# A minibinder on a GST N-terminal domain-containing protein

The surface that concerns us is a patchwork of helices and loops on a GST N-terminal domain-containing protein from leotiomyceta. It mixes nonpolar side chains with charged groups and accessible backbone. An 82-residue minibinder covers it with three helices and a C-terminal tail. Every structure and binding outcome here is a computer prediction, with nothing measured.

The target sequence: MDTKVVFYDIAMRPPVEKNNSAVNPWKTRLALNFKSVPYSTNWVPLPDVSKVRTSLNIPACRKFADGTDFHTLPILVDPATSLKLGDSFDIAVYLQKQYPAGNDLFPPQPLDYVFSPDAAILIPLSECDEGEYPQYARFNMNIDAAFTTHVALMVQGLPLDPATADVTKAEFVRRAGVSCWEDFAVTSEQREKLIASFRDMLGGLAKTFSGNGPFLLGERANYADFIVGAWLRMASKTLPSEEWELVKGWHGGVFGRLHDALEIYAVVH

The starting binder: RRRRDDYEEAEALYRRMSPEQRRQMLRAYIGYNVDNGDDFDDLPDLPDFGDFGDPDDAVRKIFQFLQRLFYDMFFDFDLSRS

Structure prediction before any mutation:
Amino acid sequence: MDTKVVFYDIAMRPPVEKNNSAVNPWKTRLALNFKSVPYSTNWVPLPDVSKVRTSLNIPACRKFADGTDFHTLPILVDPATSLKLGDSFDIAVYLQKQYPAGNDLFPPQPLDYVFSPDAAILIPLSECDEGEYPQYARFNMNIDAAFTTHVALMVQGLPLDPATADVTKAEFVRRAGVSCWEDFAVTSEQREKLIASFRDMLGGLAKTFSGNGPFLLGERANYADFIVGAWLRMASKTLPSEEWELVKGWHGGVFGRLHDALEIYAVVH
Amino acid sequence: RRRRDDYEEAEALYRRMSPEQRRQMLRAYIGYNVDNGDDFDDLPDLPDFGDFGDPDDAVRKIFQFLQRLFYDMFFDFDLSRS
């Protein structure tokens, strides 16, 4: 009997296994590979995400501002337990509990990085319970907020599927309430300021690395490295190559080394 | 939840603007680091938000809404919302 975990990820530009760039699915993929959990990937086109999630009877864990359900990936289905989960952090907690023989996702560590913009963070980056690993949940929230502040650097480089790119762009325009896709364009002056801000933000994060290896704690990876690494994977697939080379070299090469060290966990099954 | 109430308030503020004002705020958000301490003096003319008091607080809330909007659009890529 095939009892493989089924992992649902977003189908970006074909070949989908080369262009997977969505951050939260990457957190789950890195964790699955790190735990050595056998899995297969079901690739979901962007227009189909709500339909697929609804057909699996997985409640939305996110809502739009008007309170309507916001359906997301990743989704994990484990035939061994009949469990279906739809939040990347909840999935990581589940993998730790269900597959204890694998590598430890949540070793104790400080995780005291705080992203403190001038105003309060309004992103409910997860509406799921922080309960079992609150330091990791808070770290996840801070990292997502910090990178999201700079994500405009990555928008124009998204590897959208040509078959649905126009529909995707139109939906982004509609959500922002602006007139056209070009309203997301970043001028050369704005881009310079945003890159400098991104470098400074990563400088604060770089200070939290132990220095005894490529990972936050040193020589062994854990879920905190996958949170940061997922964002670096998106950046690597969306930034112009010259800018990605800058990122890899910043702060003594900390993020380049992290990205490279996580490659062994970046396998697509 | 208090964060949800703040988000609803920030969206309402953003939606009071005209489409052209929203474009200008989007461009301003994309180009600025919210930590740099600017007073937002070079931003486009805003509607009167008199019930919110401080105009700089209005700009901060609009930027917080845009941060959430970008997170929702680029983190999950869900196209089902109409």
């Amino acid at each position: 009997m095939d009892t493989k975990v089924v992992f649902y990820d977003i189908a970006m530009r074909p070949p989908v296994e080369k262009n997977n760039s969505a951050v939260n699915p990457w957190k789950t993929r890195l964790a699955l590979n790190f735990k050595s959990v056998p899995y297969s990937t079901n690739w979901v086109p962007l227009p189909d995400v709500s339909k697929v999630r609804t057909s699996l009877n997985i409640p939305a864990c996110r809502k739009f501002a008007d309170g309507t359900d916001f359906h997301t990936l990743p989704i994990l289905v484990d035939p061994a337990t009949s469990l279906k989960l739809g939040d990347s952090f909840d999935i990581a907690v589940y993998l730790q509990k269900q597959y204890p023989a694998g590598n430890d996702l949540f070793p104790p560590q400080p995780l005291d990085y705080v992203f403190s913009p001038d105003a309060a963070i309004l992103i409910p980056l997860s509406e799921c319970d922080e309960g079992e690993y609150p330091q990791y949940a808070r770290f996840n929230m801070n990292i997502d907020a910090a990178f999201t502040t700079h994500v405009a650097l990555m928008v124009q480089g998204l590897p959208l599927d040509p078959a649905t790119a126009d529909v995707t762009k139109a939906e982004f325009v509609r959500r922002a309430g602006v007139s056209c896709w070009e309203d997301f364009a970043v001028t050369s002056e704005q881009r310079e300021k945003l890159i400098a801000s991104f470098r400074d933000m990563l400088g604060g994060l770089a200070k939290t690395f132990s220095g005894n290896g490529p990972f936050l704690l040193g020589e062994r990876a854990n879920y905190a490295d996958f949170i940061v690494g997922a964002w670096l994977r998106m950046a690597s697939k969306t930034l112009p190559s010259e800018e990605w080379e800058l990122v890899k070299g910043w702060h003594g090469g900390v993020f380049g080394r992290l990205h490279d060290a996580l490659e062994i966990y970046a396998v697509v099954h | 939840r208090r964060r949800r109430d703040d988000y609803e308030e920030a969206e309402a503020l953003y939606r009071r603007m005209s489409p052209e004002q929203r474009r200008q705020m989007l461009r301003a958000y994309i180009g600025y680091n919210v930590d740099n301490g600017d007073d937002f003096d070079d931003l486009p003319d805003l509607p009167d938000f008199g019930d919110f008091g401080d105009p700089d607080d209005a700009v901060r809330k609009i930027f917080q809404f845009l941060q959430r909007l970008f997170y929702d659009m680029f983190f999950d890529f869900d196209l089902s919302r109409s």

Each round makes a few replacements in the binder and compares the result with the parent, the best design so far.

## Helices 1 and 3 against the target's loops

Round 1 combines E8K and Q64K, and predicted affinity is essentially unchanged, so neither is kept. Position 8, in helix 1, only grazes target A65 with either charge. In helix 3, Q64 lies against target A119, A120 and L122 and hydrogen-bonds to the A120 backbone. Lysine exchanges all this for contact with target I121, which suggests that the original arrangement is dispensable.

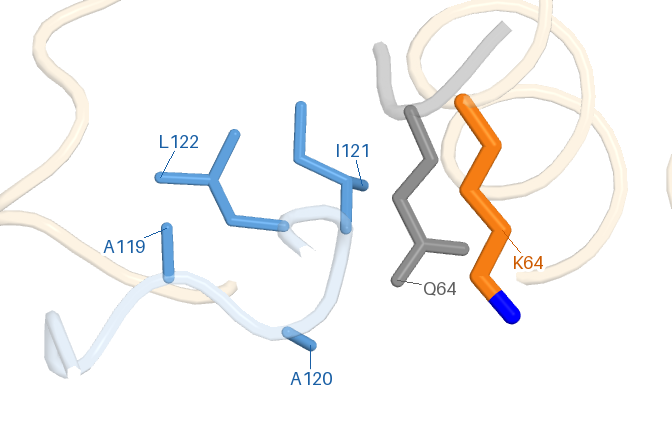
Q64K beside target A119, A120, I121 and L122, with the old side chain gray, the new one orange and target residues blue, as in all the close-ups. Only one of the repeated predictions is pictured each time, with dashes for its possible hydrogen bonds; the text goes by what most predictions agree on, which may be fewer bonds.

With R15W and L69T in round 2, the predicted effect is neutral, and the parent stays. In helix 1, arginine's hydrogen bond to the backbone of target R175 gives way to tryptophan resting on target G177. In helix 3, threonine touches target R175 and A176 just as leucine does.

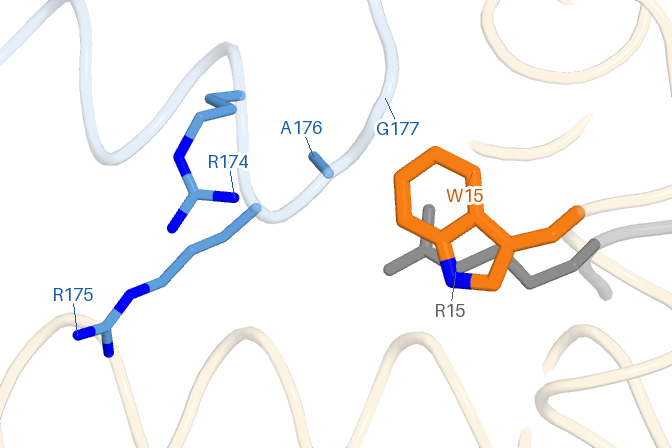
R15W with target R174, R175, A176 and G177.

Round 3 brings R68Q and D76R to helix 3, and predicted binding is stronger. Binder R68 sits near target R62, positive against positive. Glutamine removes that pairing and hydrogen-bonds to the backbone of target L122 and I123. Position 76 loses its salt bridge to target R62, but the arginine still touches target F70 and gains a backbone hydrogen bond with target R175. Relief of repulsion is a plausible contributor, though we cannot separate the two replacements. Both enter the parent.

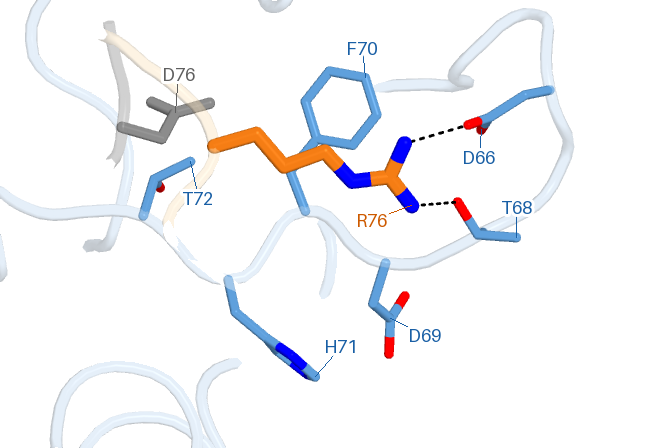
D76R, with the old binder laid onto the new pose, near target D66, T68, D69, F70, H71 and T72.

## The aromatic face of helix 3

In round 4, R3N, D72E and F74Y give a far lower predicted affinity and are discarded. Position 3, in helix 1, keeps its contact with target L122. Binder D72 only brushes target R175, while the longer glutamate reaches target F64 and F70. Position 74 lies against target V151, V155 and L158 with either ring. Tyrosine puts a hydroxyl among these nonpolar groups, and the cost of taking it out of water could explain the drop, although the other replacements may contribute.

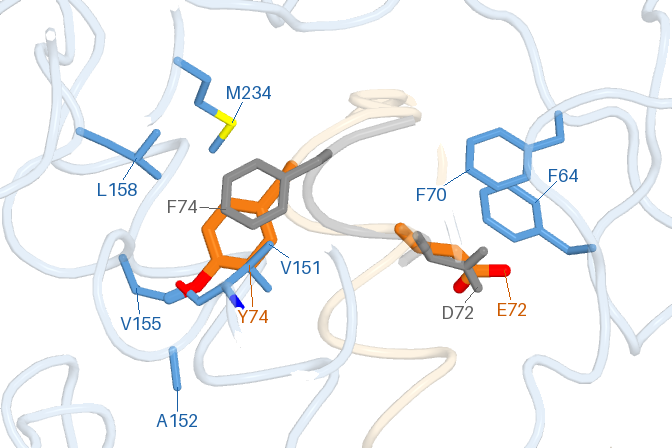
F74Y and D72E with target F64, F70, V151, A152, V155, L158 and M234.

Y7H, Y14W and D72S, in round 5, are predicted to weaken binding, and the parent is retained. In helix 1, position 7 leaves target L122 and I123 for A65, while position 14 keeps its hydrogen bond to the backbone of target A176 but loses its packing there. Serine at 72 touches target F64. The whole pose shifts, and binder Q67 loses contact with target A119 and I121, so the cause may be spread across the interface.

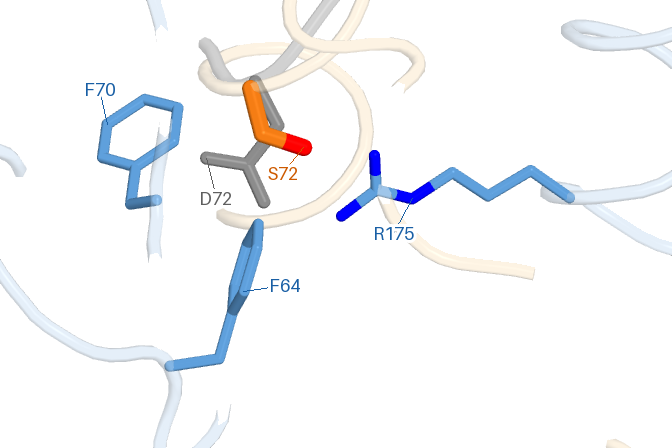
D72S with target F64, F70 and R175.

Round 6 pairs Y71F with F74L, and predicted binding is much weaker, so both are dropped. Binder Y71 rests on target I121, P124 and L125 and hydrogen-bonds to the L125 backbone. Phenylalanine, lacking the hydroxyl, settles against target L125, D144 and T148. Leucine at 74 keeps target V151 and V155 but exchanges L158 for F172. Both large losses so far involve replacing binder F74. Perhaps this site needs a full aromatic ring without a polar tip, though neither round isolates it.

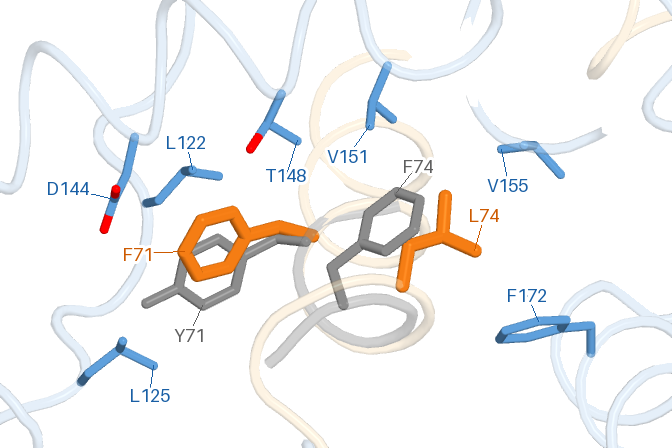
Y71F and F74L with target L122, L125, D144, T148, V151, V155 and F172.

## Helix 2

Round 7 introduces R23K, L26I and Y29W, and predicted affinity is higher. Lysine preserves the salt bridge to target D183. Isoleucine gives up leucine's packing on target D183 and F184 and just skims V178, while position 29 is only in glancing contact before and after. These local changes do not explain the gain. Nearby, however, binder P19, I30 and V34 pick up target V178, L194 and K193, respectively, so the helix may sit more favorably. All three replacements are carried forward.

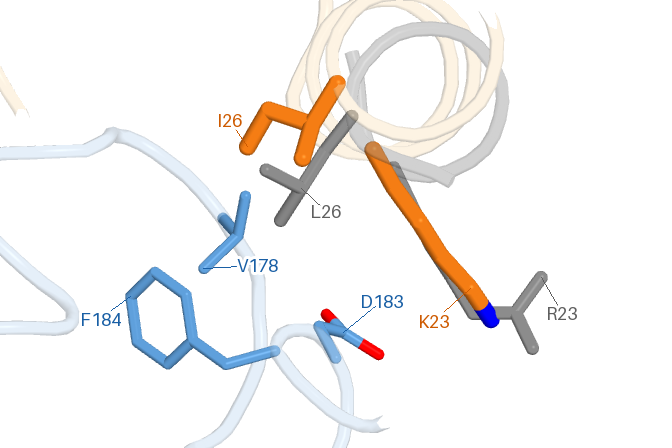
R23K and L26I with target V178, D183 and F184.

## Helix 3 and the tail

For Q68W and F77Y in round 8, predicted binding holds steady, and neither is adopted. Tryptophan leaves target L122 and I123, including a backbone hydrogen bond, to lie against target R62. This hints that losing the positive charge at 68 matters more than glutamine's particular bonds. In the tail, F77 nestles among target I10, A22, L46, L158 and F172, and tyrosine keeps all but L158.

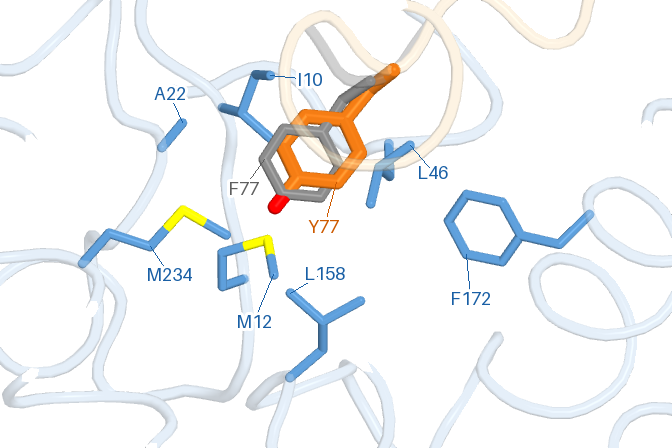
F77Y with target I10, M12, A22, L46, L158, F172 and M234.

Round 9 tries Q64L and D72H, with no appreciable predicted effect, so the parent stands. Both original side chains are at the fringe of the contact in this parent. Leucine now meets target A120, and histidine meets target F64 and F70. Extra contact does not automatically raise predicted affinity.

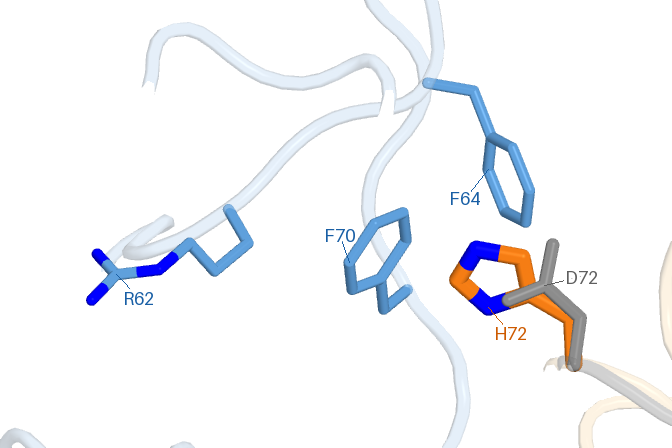
D72H with target R62, F64 and F70.

E11L, F77W and S80Y leave predicted affinity about level in round 10 and are set aside. Position 11, in helix 1, has no lasting contact either way. Tryptophan at 77 retains target I10, A22 and L46 but loses L158 and F172, so this site appears to accept several aromatic shapes. Further along the tail, serine's hydrogen bond to the backbone of target D69 is traded for tyrosine packing on target P47.

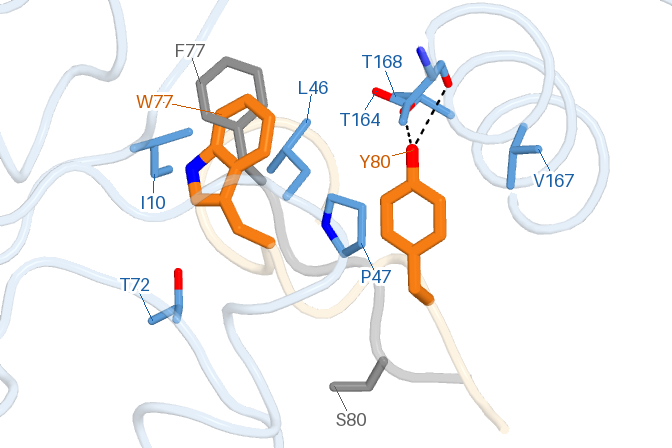
F77W and S80Y with target I10, L46, P47, T72, T164, V167 and T168.

In round 11, Y71L and L79A yield much the same predicted binding and are not kept. In this parent, Y71 touches target L122 and hydrogen-bonds to target D144, whereas leucine lies on target I121 and T148. Alanine at 79 loses most of leucine's contact with target L46, E171 and F172. Since position 71 can do without both ring and hydroxyl here, F74L becomes the likelier cause of the drop in round 6, though the parents differ.

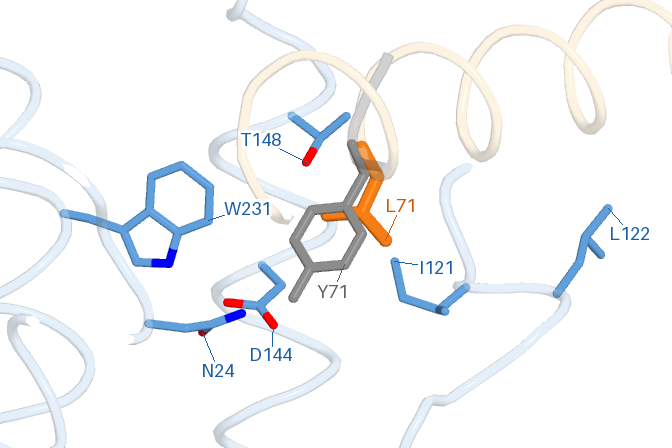
Y71L with target N24, I121, L122, D144, T148 and W231.

## Helices 2 and 3 and the tail together

Round 12 combines R27M, L69A and L79A. Predicted affinity scarcely moves, and the parent remains. Position 27, in helix 2, only skims the target around D183 and Q190 with either side chain. Alanine at 69 gives up contact with target A176, and alanine at 79 again withdraws from target L46, E171 and F172. Neither leucine appears to bear much of the load.

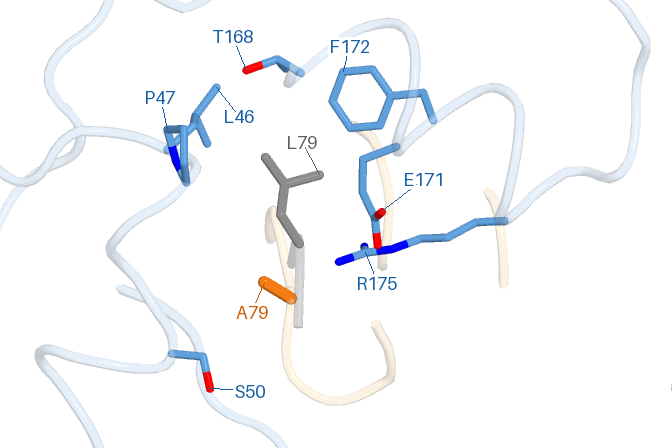
L79A with target L46, P47, S50, T168, E171, F172 and R175.

For V34T and F75V in round 13, the predicted effect is positive, and both join the parent. In helix 2, threonine keeps valine's neighbors, target K193, L194 and S197, and its hydroxyl may suit that partly polar patch. In helix 3, valine still reaches target V23 and W231 despite its smaller size. Meanwhile, binder L69 gains contact with target R175, and binder D72 forms a salt bridge to that same arginine. Less bulk at 75 might let the helix settle differently, but the credit belongs to the pair.

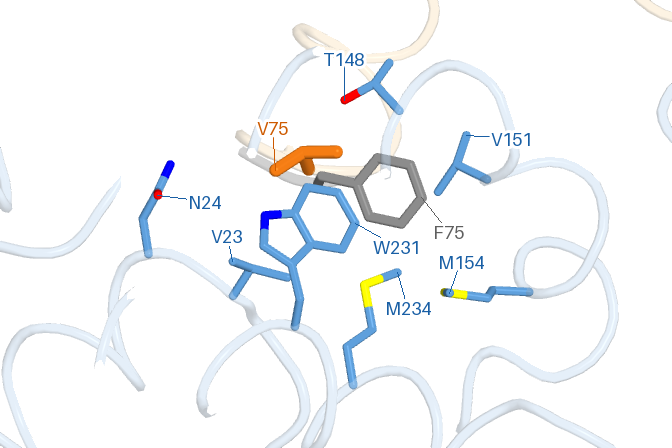
F75V with target V23, N24, T148, V151, M154, W231 and M234.

## The target surface around L122 and T148

Round 14 makes N36D and Q67F, and predicted binding is comparable to the parent's, so neither is taken up. Position 36, in a loop, has no persistent contact in either form. In helix 3, Q67 touches target T148 and hydrogen-bonds to target T149 and the A145 backbone. Phenylalanine instead spreads over target L122, L125, A145 and T148. Nonpolar packing seems to compensate for the lost hydrogen bonds.

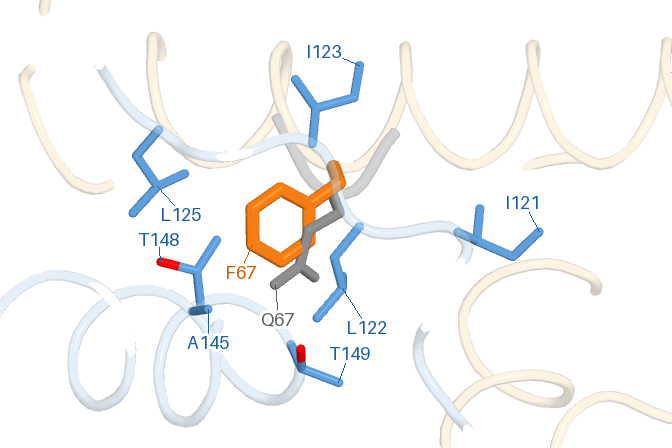
Q67F with target I121, L122, I123, L125, A145, T148 and T149.

With R3L and Q64V in round 15, predicted affinity stays about where it is, as does the parent. Binder R3 hardly reaches target I121 and L122, and binder Q64 has no stable partner. Leucine finds target L125 and valine finds target L122, so once more, added nonpolar contact along this edge brings no evident benefit.

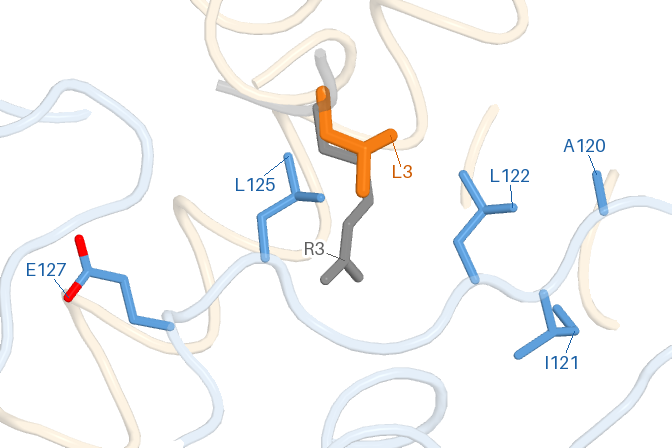
R3L with target A120, I121, L122, L125 and E127.

## The whole interface

The best design is the one from round 13. It carries R23K, L26I, Y29W, V34T, R68Q, F75V and D76R, and its predicted binding is far stronger than that of the starting binder, with a confidently modelled interface.

Its sequence: RRRRDDYEEAEALYRRMSPEQRKQMIRAWIGYNTDNGDDFDDLPDLPDFGDFGDPDDAVRKIFQFLQQLFYDMFVRFDLSRS

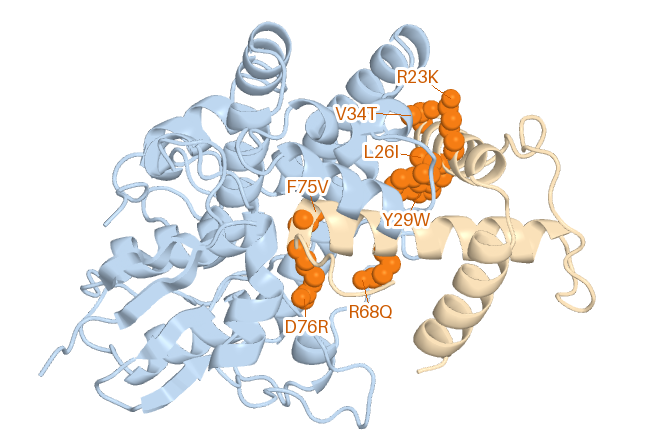
The whole final complex, with the target pale blue, the binder pale orange and side chains that differ from the start as orange spheres.

So what does this target want? The predictions favor a nonpolar core from helix 3 and the start of the tail. Binder F74 ends up against target V155, F172, W181 and F184, supported by binder F70 and M73, which are untested. Phenylalanine is the safest choice at 74, since the designs with tyrosine or leucine there fare far worse, albeit with other replacements present. A small nonpolar residue suffices at 75, against target V23 and W231, and any of the aromatics tried serves at 77, against target I10, A22 and L46.

Around that core, the predictions favor an uncharged residue at 68, arginine at 76 alongside it, a positive charge at 23 for target D183, and threonine at 34 by target K193 and S197. Each preference rests on a combined change. Aspartate at 72 pairs with target R175 in the best design, although histidine is tolerated in an earlier parent.

Binder positions 64, 67, 69, 71 and 79 appear permissive, and adding nonpolar contact near target L122 offers little predicted gain. What the predictions argue against is altering F74, placing a positive charge at 68 beside target R62, and changing Y7, Y14 and D72 together in a way that shifts the pose.